Q: The target is methylglutaconyl-CoA hydratase from Gammaproteobacteria.

Target sequence: MTQFDFIQKDTENSVCTLTLNRPDKHNAFNEQVIFELKCALQQADKEENNRVIIIKAEGSNFCAGADLNWMKRMAEFTREENEADALAFADLLQLLSRLSKPTIALIQGRVMGGGVGLVACCDIAIAVKDAQFCFSEVKLGLVPATIAPYIIRSIGYSSARRYFLTAEVFNAVAAEKIGLIHQVINEKTELLSTGHHFAELIIKNGPHALSIAKQLLNDLCPITENIVSQTADLLANIRTSPEAREGIQKFLKGKI

Starting minibinder: MEKYYEKQAKFIRKMAKKKGVDKEEVEKALEEAKEEFEKTGDRRELWLWFTDIYYYVRNYKGK

Co-folded model of the target and the binder:
């Protein structure tokens, strides 16, 4: 079976493990990572041989945010290209949040912007104590628009308001307290075994009932197509603003 | 929506070239997906088509 360029996919003991595999780039997102992750998730959700999907990352960081070359391309996008690009990422979040099979995120190191959105779209999230989370978008004159519905569902309006506006870094203990993640562990070396413990609890339950339970939660706390489109549209508009263009250029030059 | 389609389809074409999949076969499958997308405007349905095509291309063994 041919592997993806940036995602490693392995299935063993009814668990499909998807590993973000750009450690030399700190698992930063680009368009191809987003595309491949969507394919891998869809395949894992369809496969008969697995019951649970684990998402983890190679290297020292889970996801350090947007790739520098992606940021460079983004700076040159037309409004229509920005909208298409924002929708491509929004579709990843929607796909992940609506998977029929349970999902577990295993988190070490830094988690930035869209990476925090990915975490919020998993059913269960486990982080090493010194993991660092940040919604850094406002530092660039951007907003965390596409992730916002999922973040608000996870941590509530009050916490989202604080962290979106301050762009402050917070650790796994703080993340657990506000509901972004579900368990803090001390050592990176215990991360996979802790994830497999949750997977074993899940596997003992009825797979049809689990799928229905997830659908019930999504039905009672919906993120509609209209909301998905509106947040992608907001992001596309903001990306073309003078403030965001200036912020992106400063970031690319290493000034922020 | 045309730019959304093209931004996603390019990764299928890249993998197809890498794996040596017949270009006409890939373009026919992509055109069918595009036609369905134009009828419905549904990004989720388009994505299901893309996933199936990419999976075929990724697992292509030649000949």
């Amino acid at each position: 079976m041919t592997q993806f360029d940036f995602i490693q996919k392995d299935t063993e003991n009814s668990v499909c493990t998807l590993t973000l595999n750009r450690p030399d780039k700190h698992n930063a997102f680009n368009e191809q990572v987003i595309f491949e992750l969507k394919c891998a998730l869809q395949q894992a959700d369809k496969e008969e041989n697995n019951r649970v999907i684990i998402i983890k990352a190679e290297g020292s960081n889970f996801c350090a945010g947007a790739d520098l070359n992606w940021m460079k391309r983004m700076a040159e996008f037309t409004r229509e290209e920005n909208e298409a690009d924002a929708l491509a990422f929004a579709d990843l979040l929607q796909l992940l949040s609506r998977l029929s099979k349970p999902t577990i995120a295993l988190i070490q190191g830094r988690v930035m912007g869209g990476g925090v959105g990915l975490v919020a779209c998993c059913d269960i999230a486990i982080a090493v104590k010194d993991a660092q989370f940040c919604f850094s978008e406002v530092k660039l004159g951007l907003v965390p628009a596409t992730i916002a519905p999922y973040i608000i569902r996870s941590i509530g309006y009050s916490s989202a308001r604080r962290y979106f506006l301050t762009a402050e870094v917070f650790n796994a203990v703080a993340a657990e307290k506000i509901g972004l993640i579900h368990q803090v562990i001390n050592e990176k070396t215990e991360l996979l075994s802790t994830g497999h413990h949750f997977a074993e609890l899940i596997i003992k339950n009825g797979p049809h009932a689990l799928s229905i339970a997830k659908q019930l939660l999504n039905d009672l706390c919906p993120i509609t197509e209209n909301i998905v489109s509106q947040t992608a549209d907001l992001l596309a508009n903001i990306r073309t603003s003078p403030e965001a263009r200036e912020g992106i250029q400063k970031f690319l030059k290493g000034k922020i | 929506m045309e730019k959304y389609y093209e931004k996603q389809a390019k990764f299928i074409r890249k993998m197809a070239k890498k794996k040596g999949v017949d270009k006409e076969e890939v373009e026919k499958a992509l055109e069918e997906a595009k036609e369905e997308f134009e009828k419905t405007g549904d990004r989720r349905e388009l994505w299901l088509w893309f996933t199936d095509i990419y999976y075929y291309v990724r697992n292509y063994k030649g000949k």

All structures and effects on binding here are computed, with nothing measured in an assay. What does R43M+D52S do to the binder?

A: Both positions lie in helix 3. R43 rests against the target's L87 and D91 and forms salt bridges with D91 and E225, while D52 pairs with the target's K46. The design is predicted to impair binding severely, and the model cannot place it reliably on the target. Losing the charge pairs is the likely cause, though the two replacements cannot be judged separately.

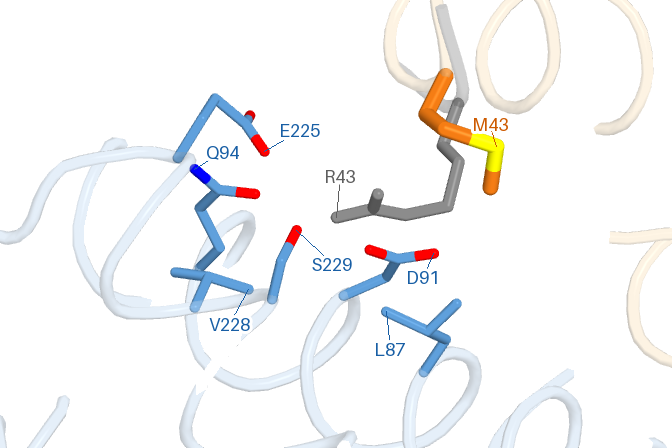
R43M is overlaid on the parent's pose, with the old side chain gray, the new one orange and target residues including L87, D91 and E225 blue. Each close-up shows one of several predicted models, with close polar atoms joined by dashes; some don't hold up in repeat predictions, and the text doesn't count them.

Q: What about Y54S, in the same helix?

A: Y54 lies against the target's F4, F35 and C39 and hydrogen bonds to its E36. With serine, predicted affinity falls sharply. No dependable bound structure emerges, probably because serine is too short to cover that hydrophobic patch or reach E36.

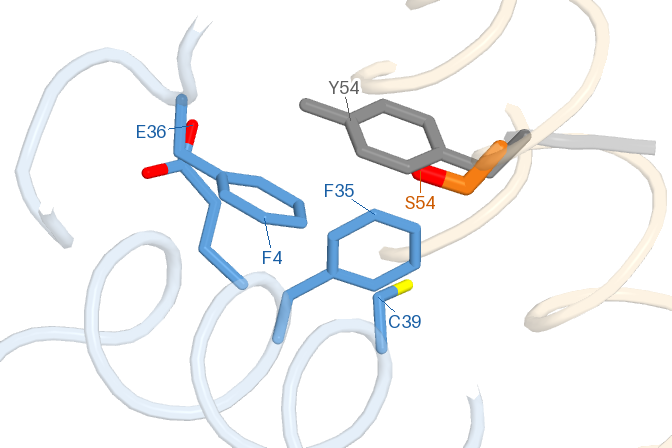
Y54S is laid onto the parent's pose beside target residues F4, F35, E36 and C39.

Q: How does R43S+R58D fare?

A: R43 makes the salt bridges to the target's D91 and E225. R58, late in helix 3, touches the target's F4 and hydrogen bonds to the backbone of its T2. The design scores far below the parent sequence, and its placement is uncertain. Serine cannot form salt bridges and aspartate cannot donate hydrogen bonds as arginine does, so either replacement could be responsible.

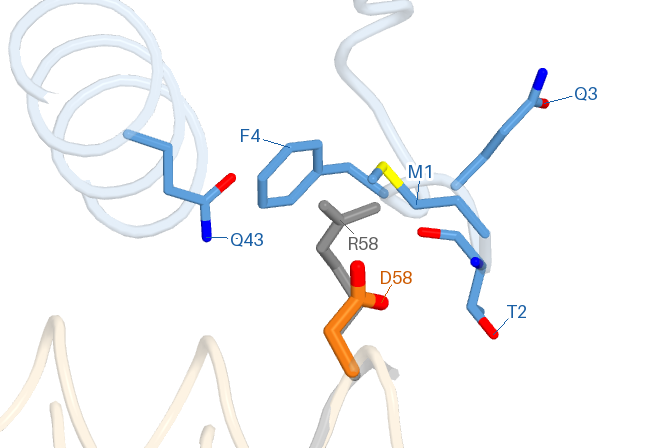
R58D is superimposed on the parent's pose near target residues T2, Q3, F4 and Q43.

Q: And K3P+R58S?

A: K3, in helix 1, leans on the target's E80 and E81, and R58 meets the target's T2 and F4. This design is much less likely to bind, by the model, which finds no convincing arrangement for it. Proline may disturb the start of the helix and serine probably falls short of the target, but the share of each is unknown.

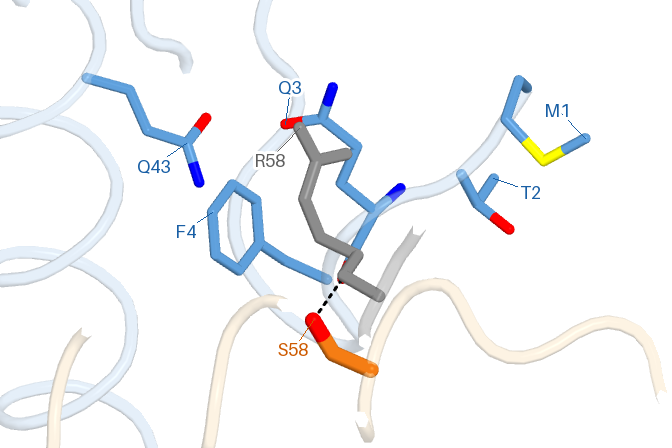
R58S is shown with target residues T2, Q3, F4 and Q43.

Q: What happens with W47Q?

A: W47, in helix 3, spreads across the target's F35, K38 and C39. The replacement is expected to reduce affinity greatly, and there is no trustworthy complex to inspect. In this sequence, the broad ring apparently supplies packing that glutamine does not make up. The starting design remains the parent sequence.

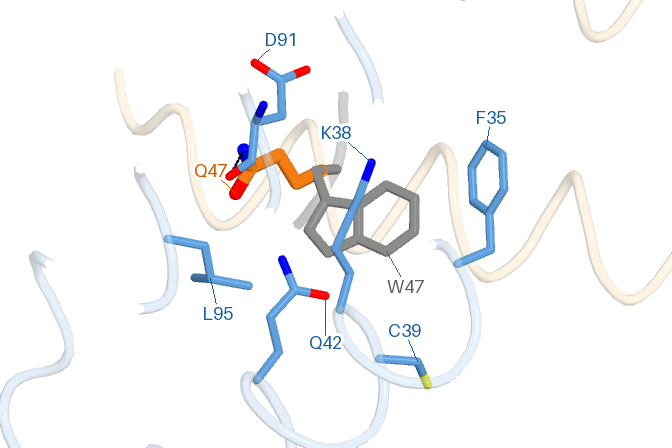
W47Q appears among target residues F35, K38, C39 and Q42.

Q: What does K3I do?

A: It replaces the lysine beside the target's E80 and E81. Predicted affinity rises sharply, and K3I is carried forward. I3 keeps both contacts and adds the target's A84, while the binder's Y55 picks up the target's F4. The lysine makes no salt bridge despite its acidic neighbours, so a compact hydrophobic group plausibly fits better against the glutamates' carbon chains.

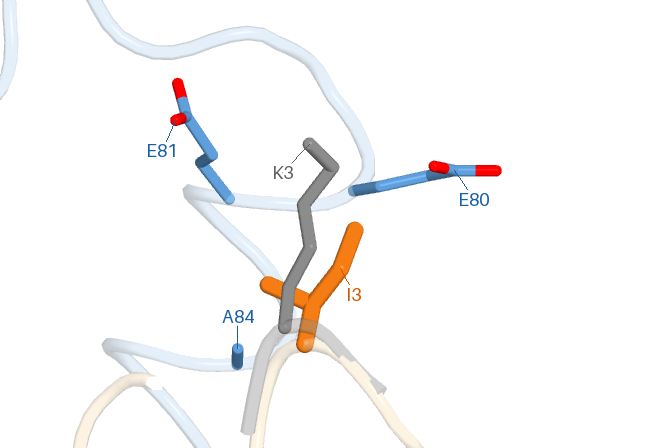
K3I faces target residues E80, E81 and A84.

Q: With I3 in place, what about Y54I?

A: This replaces the tyrosine that covers the target's F4, F35 and C39 and bonds to its E36. The design scores far below the new parent sequence, with no reliable docking. Since serine and isoleucine both fare badly, neither a hydroxyl nor hydrophobicity alone seems enough. The site probably needs the ring's reach and flat face.

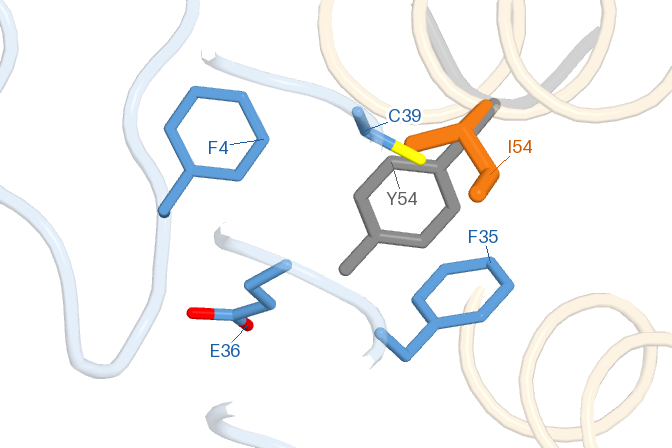
Y54I is overlaid on the parent's pose with target residues F4, F35, E36 and C39.

Q: How does F11R compare?

A: F11, in helix 1, sits against the target's E31, Q32 and F35. Arginine is predicted to impair binding substantially. It touches the same residues, although the binder's I3 loses the target's A84. The likely explanation is that a flexible, charged chain packs against F35 less well than a phenyl ring, and it forms no salt bridge with E31 in return.

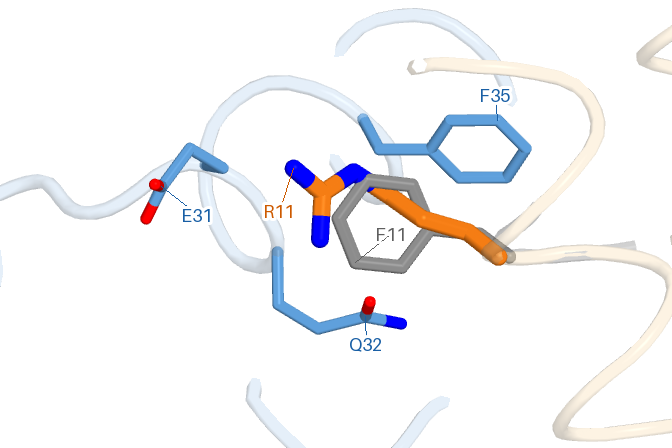
F11R is drawn with target residues E31, Q32 and F35.

Q: What comes of M15K+Y55E?

A: M15, in helix 1, only grazes the target's D5, while Y55, in helix 3, contacts the target's T2, F4 and Q43. Together the replacements are expected to enhance affinity, and both enter the parent sequence. K15 forms a salt bridge with D5, and E55 hydrogen bonds to Q43. The binder's Y54 now also packs against the target's E36. The binder's R58 gives up its own bridge to D5 and shifts its hydrogen bond from the backbone of the target's Q3 to that of T2. The new polar pairings may help, but neither replacement can be credited alone.

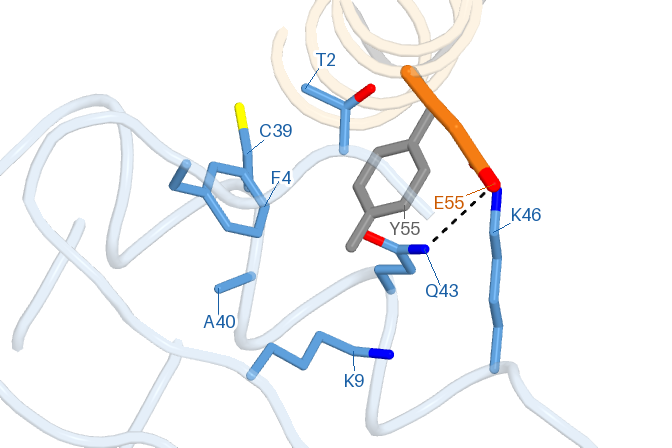
Y55E is shown near target residues T2, F4, Q43 and K46.

Q: And F11Y?

A: The phenylalanine lies on the target's E31, Q32 and F35. With tyrosine, predicted affinity falls. The ring keeps the same neighbours, so the contacts do not explain the drop. Perhaps the added hydroxyl is partly shielded from water without finding a partner.

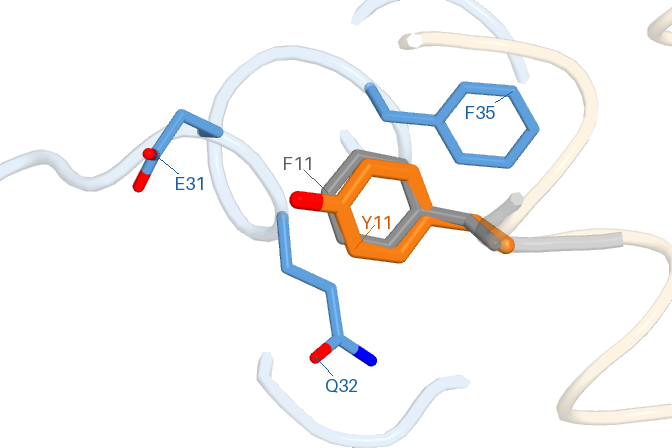
F11Y sits beside target residues E31, Q32 and F35.

Q: What is the effect of K15A?

A: K15 makes the salt bridge with the target's D5. The design scores about level with the parent sequence, which keeps its lysine. Alanine has no lasting contact, but the binder's R58 takes over D5 and bonds to the backbone of the target's Q3 instead of T2. The binder's E55 also loses its hydrogen bond to the target's Q43. The K15 bridge therefore looks dispensable, possibly because R58 can stand in.

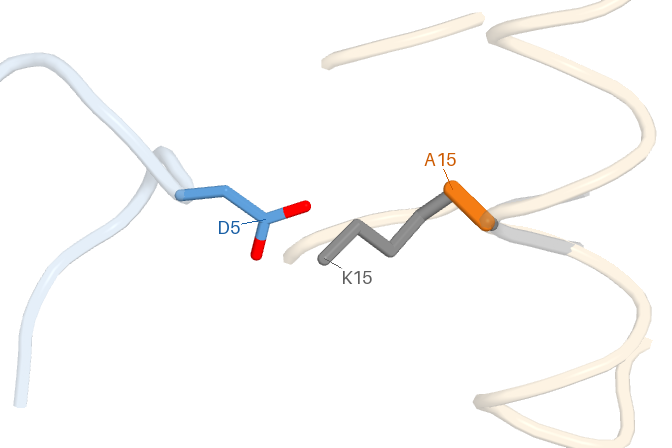
K15A is shown opposite the target's D5.

Q: What about Q8L?

A: Q8, in helix 1, touches the target's F35. The leucine design is less likely to bind, by the model. L8 still meets F35, so the contacts offer no clear reason. A polar side chain may simply suit the surroundings better, even beside an aromatic ring.

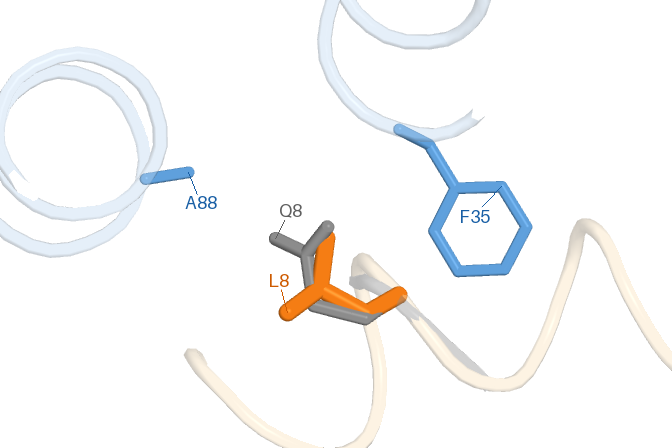
Q8L appears with target residues F35 and A88.

Q: How does T51V turn out?

A: T51, in helix 3, nestles against the target's C39 and Q42 and hydrogen bonds to Q42. Valine is expected to reduce affinity. It preserves the packing but lacks the hydroxyl, which probably accounts for part of the drop. Elsewhere, the binder's K7 gains a salt bridge with the target's D85, but its I3, R44 and Y54 respectively lose their packing, salt bridge and hydrogen bond with the target's A84, E225 and E36.

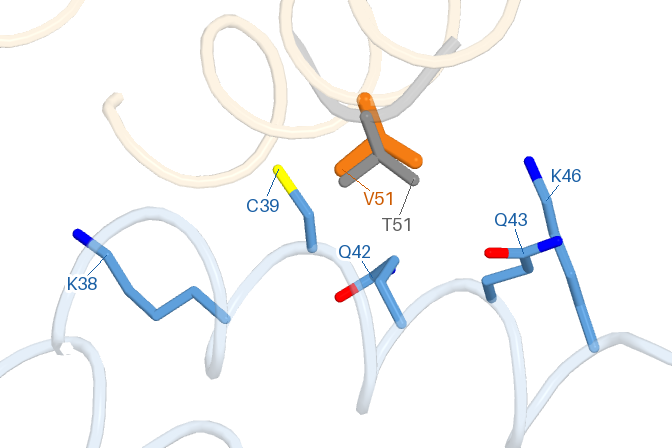
T51V is drawn among target residues K38, C39, Q42 and Q43.

Q: What does W47Q do in the present parent sequence?

A: The tryptophan still spans the target's F35, K38 and C39. Here the replacement is predicted to improve binding, and it is kept. Q47 touches only K38, but the binder gains hydrogen bonds from Q8 to the target's K38 and from R58 to the target's Q43, plus a salt bridge from K7 to the target's D85. The reversal suggests that, with I3, K15 and E55 present, the binder stays seated without the large ring and can use the freed space for polar contacts.

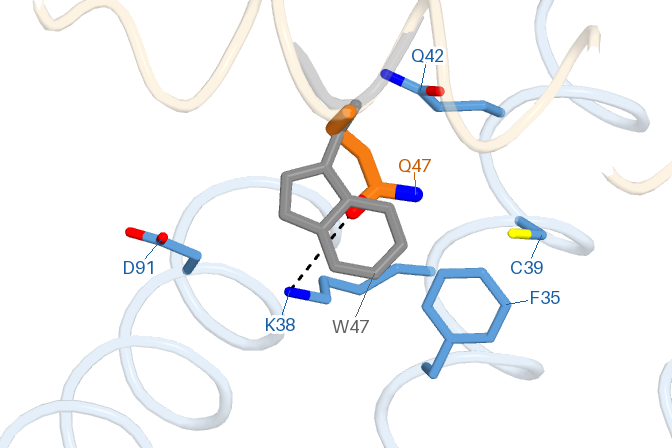
W47Q is shown with target residues F35, K38, C39 and Q42.

Q: And K61S?

A: K61 lies in the loop after helix 3 and has no persistent contact with the target. Predicted affinity is essentially unchanged, and the replacement is not adopted. Serine does not engage the target either, which likely explains the indifference, although the binder's R43 gains a contact with the target's L87.

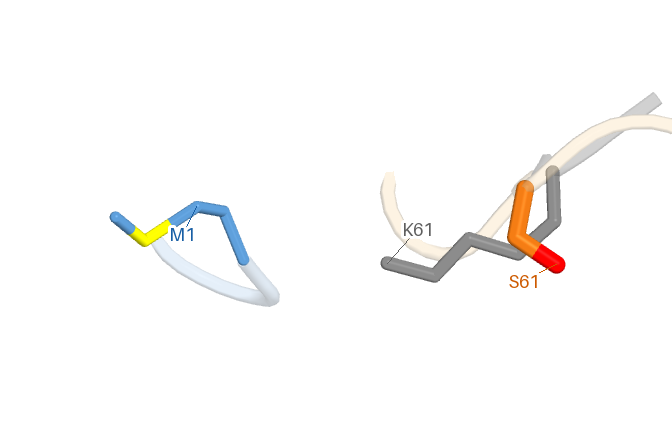
K61S is drawn with the target's M1.

Q: What happens with R44L?

A: R44, in helix 3, pairs with the target's E225 but also sits near its positively charged R98. The design is about as likely to bind as before, by the model, so R44 stays. Leucine merely brushes the target's Q42. Removing an attraction and a repulsion together may leave little net effect.

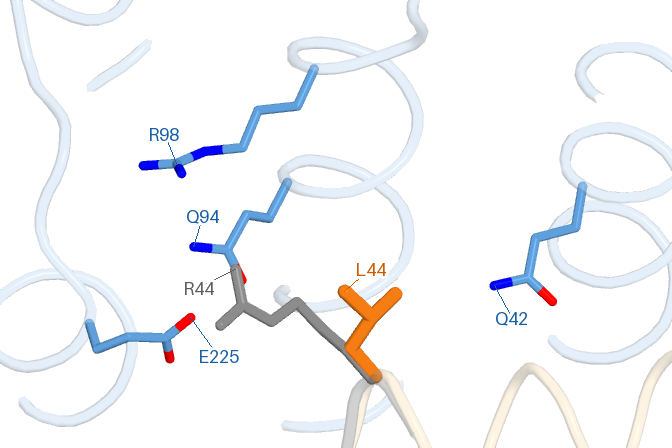
R44L appears near target residues Q42, Q94, R98 and E225.

Q: How does F11K fare?

A: It replaces the ring lying against the target's E31, Q32 and F35. The design scores far below the parent sequence, and the model settles on no clear binding mode. Taken with arginine and tyrosine, this suggests that the position needs a wholly nonpolar ring despite the nearby glutamate.

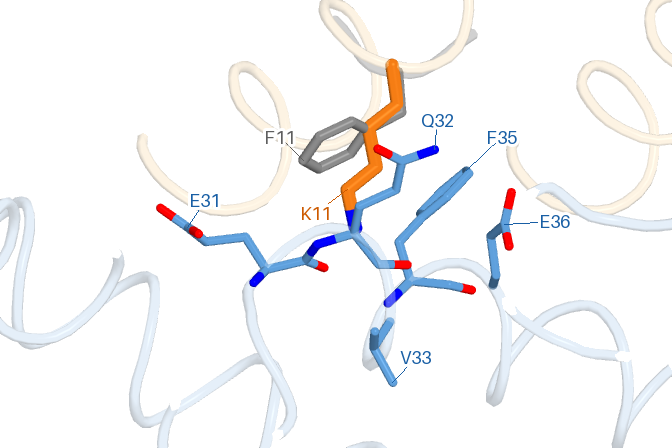
F11K is laid onto the parent's pose by target residues E31, Q32, F35 and E36.

Q: Which design ranks highest overall?

A: The one carrying K3I+M15K+W47Q+Y55E. It scores far above the starting design, and its interface is predicted with confidence.

Its sequence: MEIYYEKQAKFIRKKAKKKGVDKEEVEKALEEAKEEFEKTGDRRELQLWFTDIYEYVRNYKGK

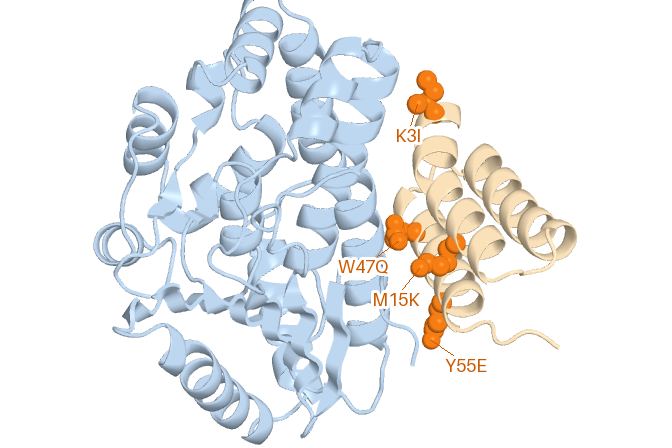
The whole complex shows the target in pale blue and the binder in pale orange, with side chains that differ from the start as orange spheres.

Q: What does this target want from a binder?

A: The predictions favor aromatic rings around the target's F35: phenylalanine at binder position 11, and tyrosine at 54, which also reaches the target's F4, E36 and C39. They prefer isoleucine to lysine at binder position 3, against the target's E80 and E81. They also favor the binder's polar Q8 and T51, which hydrogen bond to the target's K38 and Q42.

The binder's R43, D52 and R58 look worth keeping for their links to the target's D91, K46 and T2, respectively, though that evidence comes from paired replacements. K15 and E55 are likewise favored as a pair, and Q47 helps in the sequence that already has them and I3, but is very costly in the starting one. Alanine at 15, leucine at 44 and serine at 61 make little difference.

The predictions argue against a positive charge or an added hydroxyl at binder position 11, a small or aliphatic residue at 54, and hydrophobic substitutes at 8 and 51.